Side-chain requirements of a minibinder against a Salmonella replication protein

The site on this Salmonella replication protein posed a problem of mixed chemistry. Aliphatic and aromatic side chains lay beside an asparagine and several basic residues, so a binder had to cover nonpolar surface while accommodating polar groups that would otherwise face water. The partner was a helical minibinder of 93 residues. All structures and effects on binding described here came from computational prediction, and none was measured in a laboratory.

Target sequence: ELSGREVRVLNAIIRLTYGWSKKSDRIANSLIADKTTLKVKHVSAAVLSLAYRNIIILRRIGQTRYIGINTNLDKWAYSKPHCS

Starting binder sequence: MAKLSLKNLNSQFDEITDQMDKAIEALAAGNISGANQSADKLQNYIARFKAELKKYEKSSKSSRKFLKFLAKLLKIILKQIKKRIAKKEKKSQ

A model of the two together, with the target as the first chain:
């Protein structure tokens, strides 16, 4: 269902938010890449995939991106979105 | 007898996510035995986390929903890790 990179990135986001008692935080792709030992391009792809799946929420407040986990688990898509 | 607080839950949460990282790192290194050991620990740690959450059942509605969400989130991640381990075991045979 989720790829290995998606799981690594998701776990890093969870640690960077709920591990610091926050529901969302300013999280750059480079920080995630550091924590996961993934290349930034792979982190970027995984972040966008997780957002597309409704697993994470990306919000822009001013010039800052915030990342948080979507607490509505019924919205999470675990399979690839299909076109049909 | 442990005192209930968000500090205790945060500590357990940190331990769980640390073990998840260890399982994921073991899989990346091809260490299936290490990944399985971490997954077994995770199963026990999540069960303990869920049991700790029962002490919060009389808290506010929003607190109960948040804690139940965390428990479900952790179980979901463990399920994905176990799927990855099984996939690696099949390829190694």
């Amino acid at each position: 269902e989720l790829s290995g990179r998606e799981v690594r990135v998701l776990n890093a986001i969870i640690r960077l938010t709920y591990g610091w008692s926050k529901k969302s935080d300013r999280i750059a792709n480079s920080l995630i890449a550091d924590k996961t030992t993934l290349k930034v391009k792979h982190v970027s792809a995984a972040v966008l995939s997780l957002a597309y799946r409704n697993i994470i929420i990306l919000r822009r407040i001013g010039q800052t991106r915030y990342i948080g986990i979507n607490t509505n688990l019924d919205k999470w898509a675990y399979s690839k979105p299909h076109c049909s | 007898m442990a005192k209930l607080s968000l500090k205790n839950l945060n500590s357990q949460f940190d331990e769980i996510t640390d073990q998840m990282d260890k399982a994921i790192e073991a899989l990346a290194a091809g260490n299936i035995s290490g990944a399985n050991q971490s997954a077994d620990k995770l199963q026990n740690y999540i069960a303990r986390f869920k049991a700790e959450l029962k002490k919060y059942e009389k808290s506010s509605k929003s607190s109960r929903k948040f804690l139940k969400f965390l428990a479900k989130l952790l179980k979901i991640i463990l399920k994905q890790i176990k799927k990855r381990i099984a996939k690696k075991e099949k390829k190694s045979q």

In the starting model, binder helix 2 ran along the target helix bearing V7, R8, N11, I14 and R15. Binder helix 4 reached from target Y18 across target L73, W76 and Y78 to the target's N-terminus. Substitutions always refer to the binder, and each design was made from and compared with the template, the best sequence up to that point.

The first design combined I24L, at a residue resting on target V7 and R8, with R84L, at one touching target G4. The pair greatly improved predicted affinity and became the template. L24 kept the same partners, while L84 covered target S3, G4 and V7. Leucine plausibly suited this small, uncharged patch better than arginine, although neither substitution was tested alone.

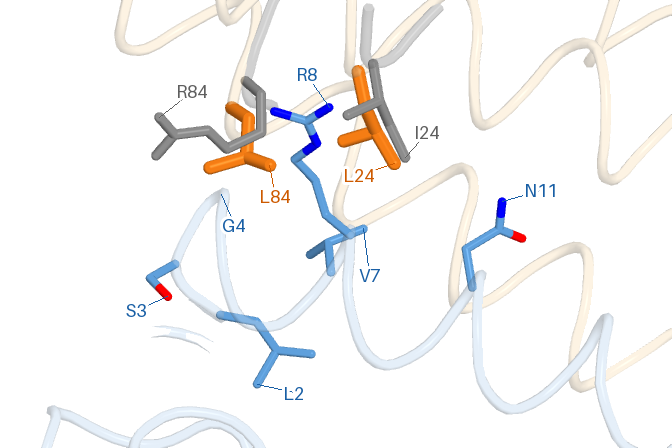
R84L and I24L near target S3, G4, V7 and R8, with old side chains in gray, new ones in orange and target residues in blue. Dashes in these pictures mark polar contacts in a single prediction; the text counts only contacts that most of the models share.

F66Y, L73R, Q80F and L84F were then introduced together. F66 had touched target Y18, binder L73 target I14, Y18 and W76, Q80 target L2 and Y78, and L84 the patch around target G4. With these changes, binding was expected to be far poorer. The complex could not be modelled reliably; burying an arginine among hydrophobic residues was one possible cause.

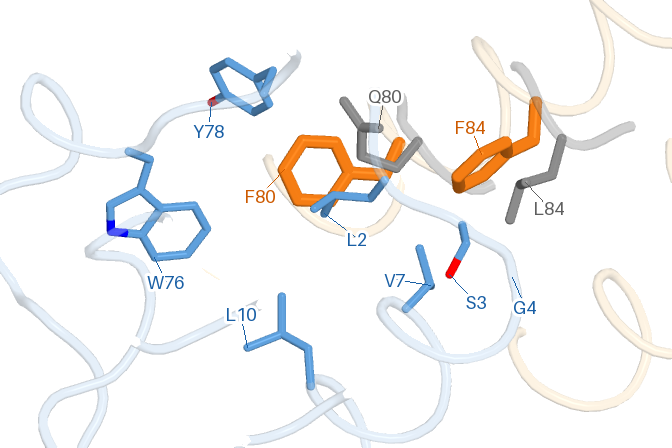
L84F and Q80F near target L2, G4, V7 and Y78.

L73F and L84D altered the leucines lying against target I14, Y18 and W76 and against target S3, G4 and V7. The double mutation severely compromised predicted affinity. The binder shifted, F73 exchanged target Y18 for L10, and D84 found no stable partner. Either the bulkier ring or the new charge could have been responsible.

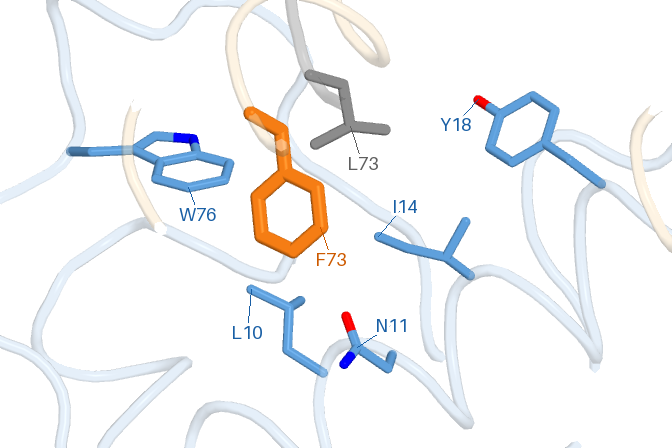
L73F among target L10, I14, Y18 and W76.

L24F enlarged the residue lying on target V7 and R8. In the prediction it seemed to hurt binding badly. Phenylalanine touched the same residues, so the contacts did not explain the loss, although a rigid ring may have fitted poorly between the helices.

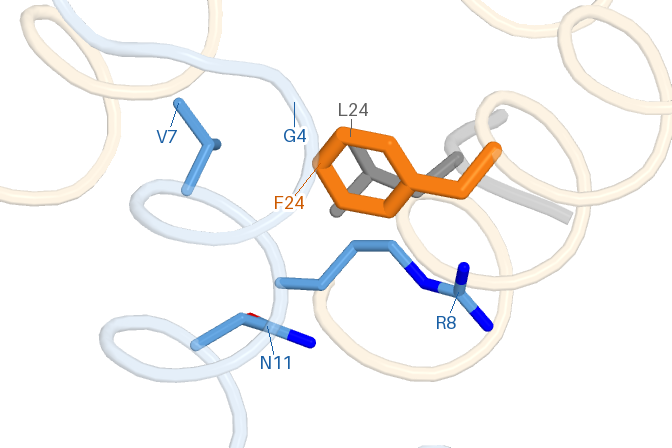
L24F beside target V7 and R8.

F66R replaced a ring that leaned on target Y18. The change appeared roughly neutral for modelled binding and was not retained. R66 hydrogen bonded to the backbone of target K22, suggesting that a polar contact with this loop could compensate for lost aromatic packing.

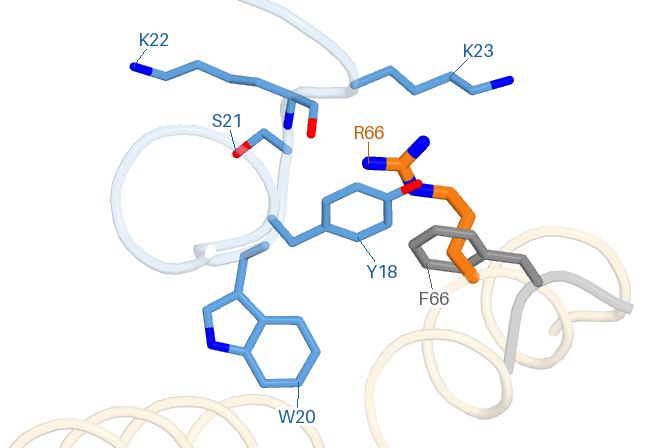
F66R near target Y18 and K22.

M20V shortened a side chain that packed against target N11. It improved predicted affinity and entered the template. Valine still touched N11, perhaps filling the space with less flexibility to lose. Elsewhere, binder M1 and K3 reached target S21 and W20, F13 traded target Y18 for R15, and L84 left target G4 and V7, so the gain may not have been purely local.

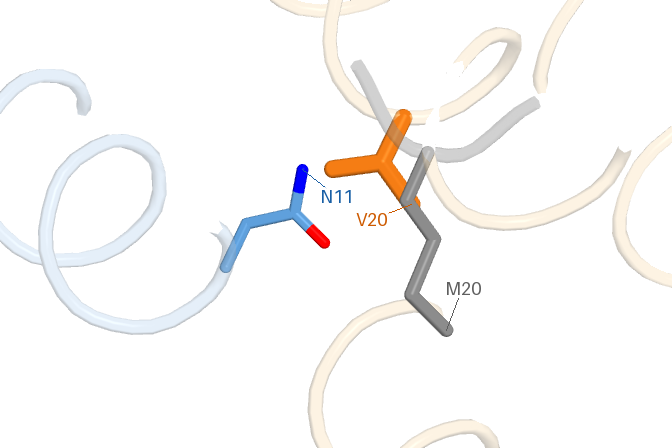
M20V against target N11.

D18A was paired with I77M. D18 had formed a salt bridge with target R15, and I77 had contacted target V7, L10 and I14. With both substitutions, binding was predicted to be poorer. A18 only grazed R15, and M77 exchanged target V7 for N11. Loss of the charge pair was a reasonable explanation, but could not be separated from the altered packing.

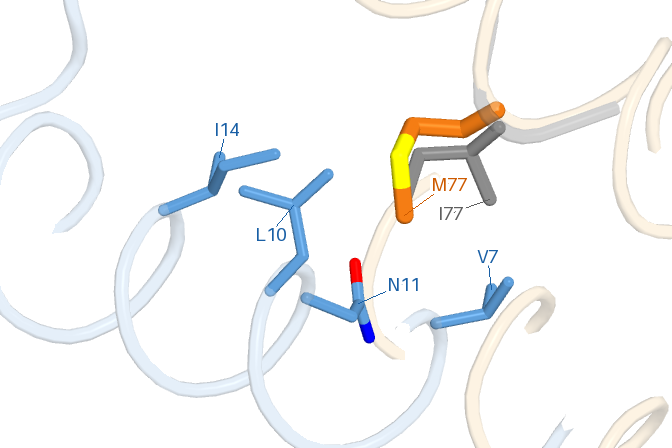
I77M near target V7, L10, N11 and I14.

F69Y added a hydroxyl to the ring set among target Y18, I69, T71 and L73. The mutation compromised computed affinity. Y69 hydrogen bonded to target Y18 but lost target I69, and the new bond may not have repaid the cost of removing the hydroxyl from water.

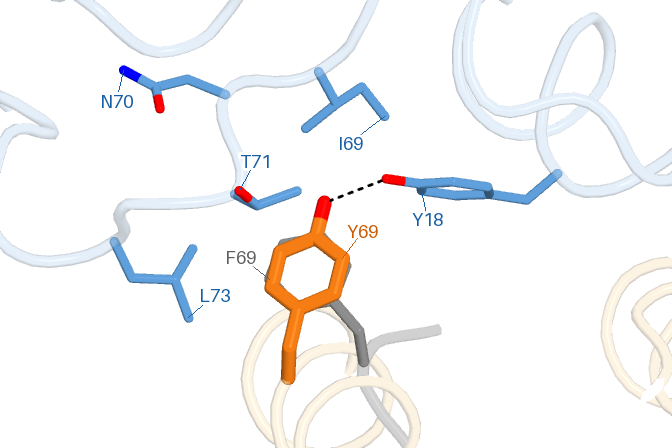
F69Y among target Y18, I69, T71 and L73.

L24A and I76T reduced residues that packed, respectively, on target V7 and R8 and on target L73, W76 and Y78. Together they seemed very harmful to modelled binding. A24 no longer reached target V7, and T76 lost target L73, consistent with thinner hydrophobic coverage on both helices.

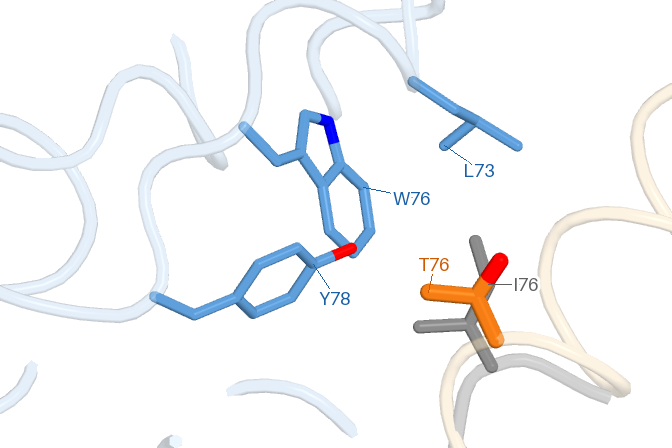
I76T near target L73, W76 and Y78.

L84F was next made alone, at a leucine that now touched only target S3. It appeared to hurt predicted binding substantially. F84 reached target G4 and V7 as well, so wider contact did not bring a better outcome. The ring may have been too bulky for this patch.

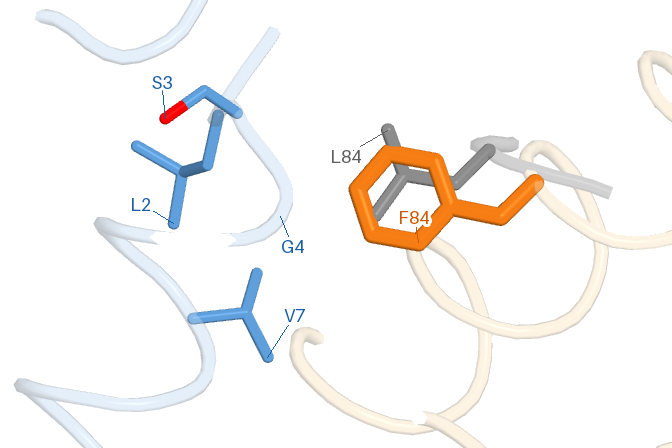
L84F beside target S3, G4 and V7.

D21S removed a carboxylate that hydrogen bonded to target N11 and formed a salt bridge with target R15. It sharply weakened predicted affinity. Serine preserved the bond to N11 but not the bridge, which pointed to the charge pair as an important part of the interface.

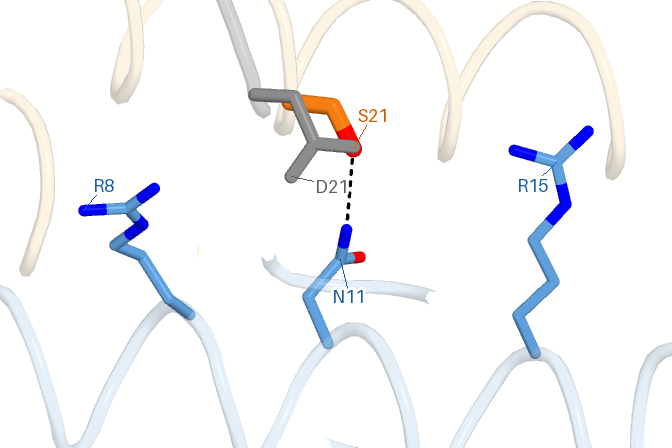
D21S near target N11 and R15.

K3P changed a helix 1 residue that lay against target W20. With proline there, binding was expected to be poorer. P3 had no lasting contact, and binder M1 left target S21. Proline may have disturbed the start of the helix, although these peripheral contacts also vanished in many other designs.

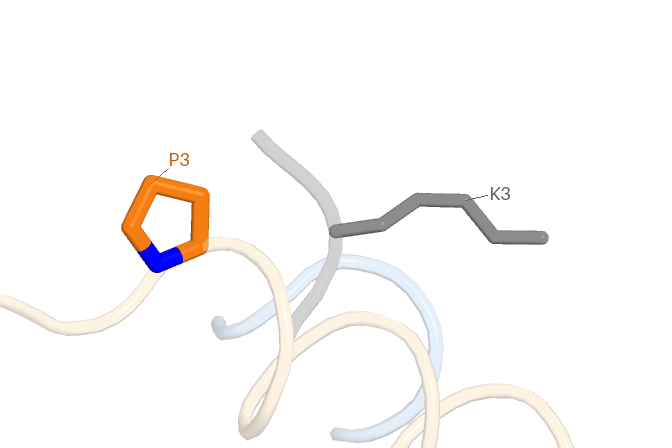
K3P, with the old binder laid onto the new pose and no target residue close enough to be drawn.

E25L and Q80V were made together. E25 had only brushed target R8, whereas Q80 had hydrogen bonded to the backbone of target L2 and packed on target L2 and Y78. The pair compromised modelled affinity. L25 remained marginal, and V80 kept the packing without the bond. Valine may have offered too little in return, or the lost acid near R8 may have mattered.

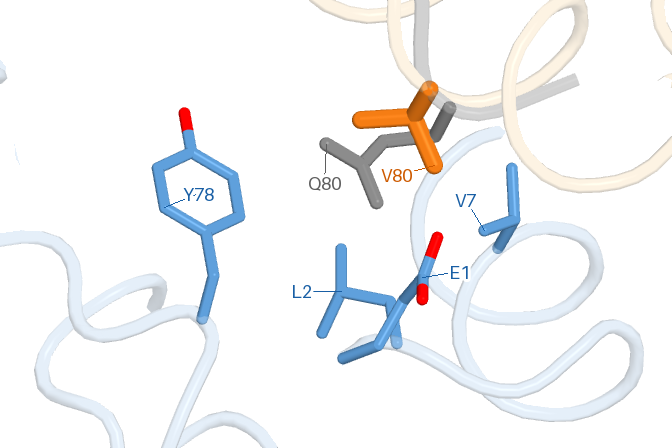
Q80V near target L2 and Y78.

L73G deleted the binder side chain nestled among target I14, Y18, I69 and W76. In the model it seemed to damage binding severely. Glycine made only a glancing contact with target L73, and probably both left a cavity and destabilized helix 4.

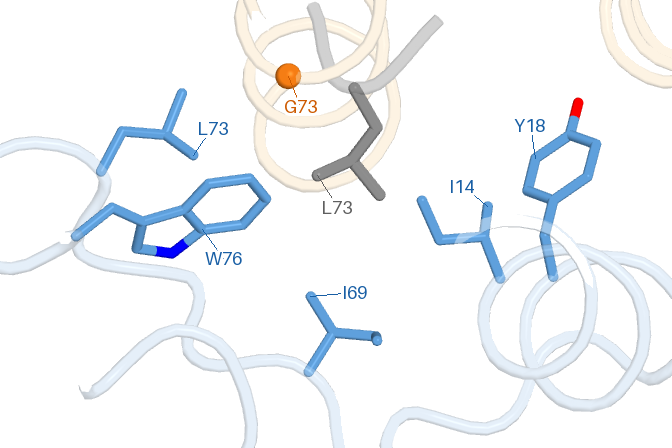
L73G amid target I14, Y18, I69, L73 and W76.

K72N replaced a lysine at the fringe of target L73. It appeared to hurt predicted binding. Asparagine was equally peripheral, so direct contacts offered no explanation, though its lower helix propensity may have contributed.

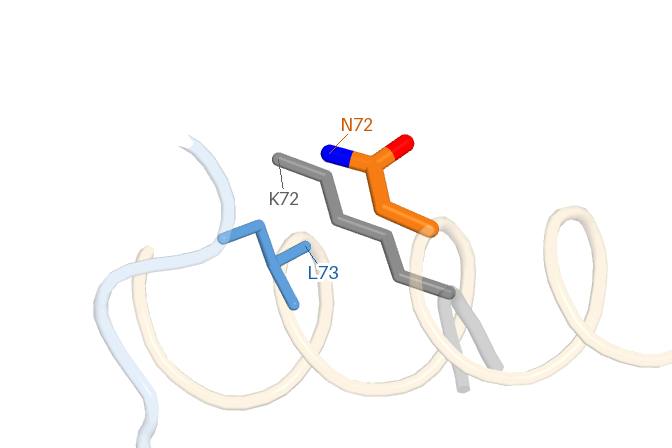
K72N beside target L73.

E25P was combined with F66Y. E25 had skimmed target R8, and F66 had packed along target Y18, S21, K22 and K23. The combination weakened computed affinity. P25 packed on R8, while Y66 hydrogen bonded to the backbone of target Y18 and S21 but left K22 and K23. Proline may have distorted helix 2, where T17 lost a backbone hydrogen bond with target N11, but the tyrosine could also have contributed.

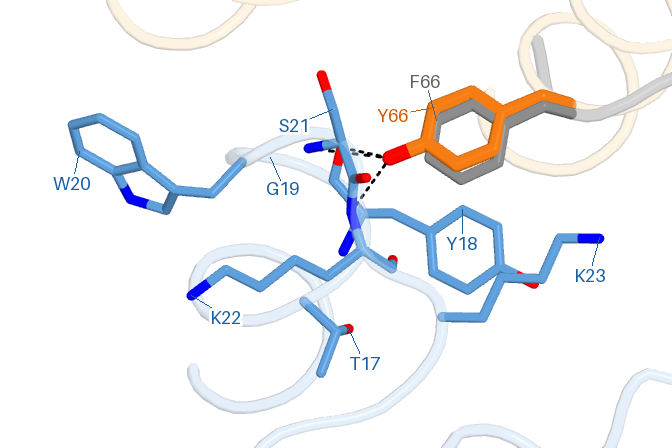
F66Y near target Y18, S21, K22 and K23.

I76Y and I81L altered one isoleucine seated on target L73, W76 and Y78 and another that scarcely met target V7. With both present, binding was predicted to be much poorer. Y76 gained target L2 but lost target L73, and L81 had no consistent partner. The tyrosine may have been too large for the isoleucine's place, though its effect was not isolated.

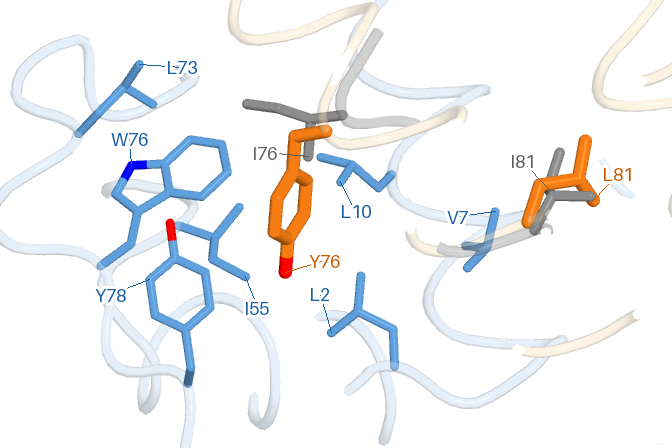
I76Y and I81L near target L2, V7, L73, W76 and Y78.

L6Q, I16V, Q80L and K88L formed the next design. Of the original residues, only Q80 had steady contacts, with target L2 and Y78. The set boosted predicted affinity and became the template. L80 gave up the backbone hydrogen bond but added target V7, which valine had not reached, while the other new residues made no lasting contact. Better hydrophobic coverage was a plausible cause, but effects on the binder's own fold could not be excluded.

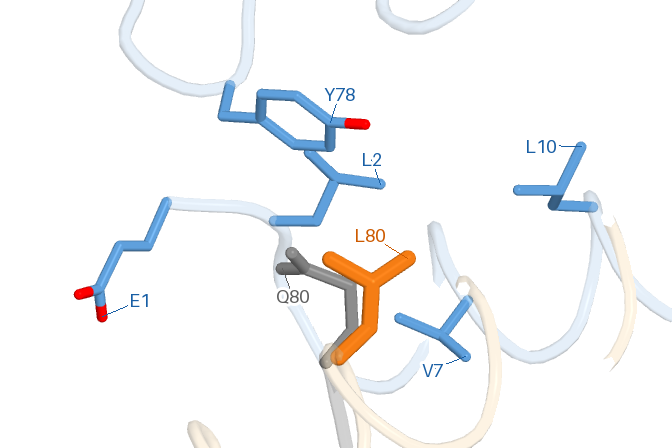
Q80L among target L2, V7 and Y78.

D21N neutralized the aspartate that engaged target N11 and R15. It seemed to hurt modelled binding. N21 bonded instead to target R8 and the backbone of target K35, and binder T17 lost its hydrogen bonds with target N11 and R15. As with serine, neutral hydrogen bonding apparently could not replace the salt bridge.

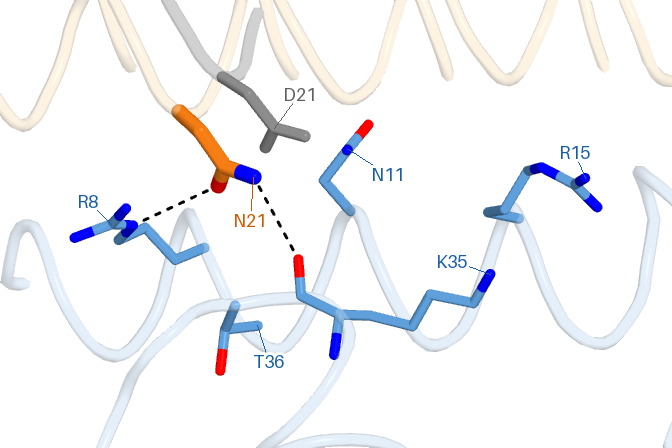
D21N near target R8, N11, R15 and K35.

The best design overall therefore carried L6Q, I16V, M20V, I24L, Q80L, R84L and K88L. It was predicted to bind far better than the starting sequence, with a confidently modelled interface.

Final binder sequence: MAKLSQKNLNSQFDEVTDQVDKALEALAAGNISGANQSADKLQNYIARFKAELKKYEKSSKSSRKFLKFLAKLLKIILKLIKKLIAKLEKKSQ

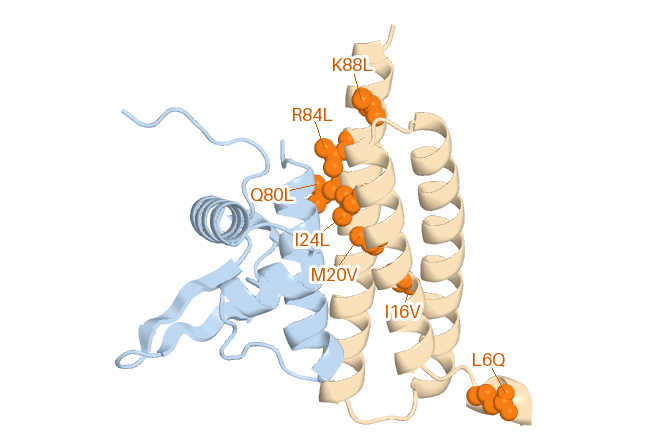
The whole final complex, with the target in pale blue, the binder in pale orange and side chains that differ from the start as orange spheres.

The predictions favored a binder that met target N11 and R15 with polar groups and covered the surrounding surface with closely sized hydrophobic residues. On binder helix 2, this meant aspartate at position 21, supported by T17 and D18, with compact valine at 20 and leucine at 24 over target V7 and R8. On helix 4, it meant leucine at 73 among target I14, Y18 and W76, phenylalanine at 69, isoleucines at 76 and 77, and leucines at 80 and 84 toward the target's N-terminus. The evidence for positions 18, 76, 77 and 80 came only from combined substitutions, while position 66 accepted either phenylalanine or arginine. The models disfavored neutralizing D21, removing the side chain at 73, adding a hydroxyl at 69, placing phenylalanine at 24 or 84, and introducing asparagine at 72 or proline into the helices.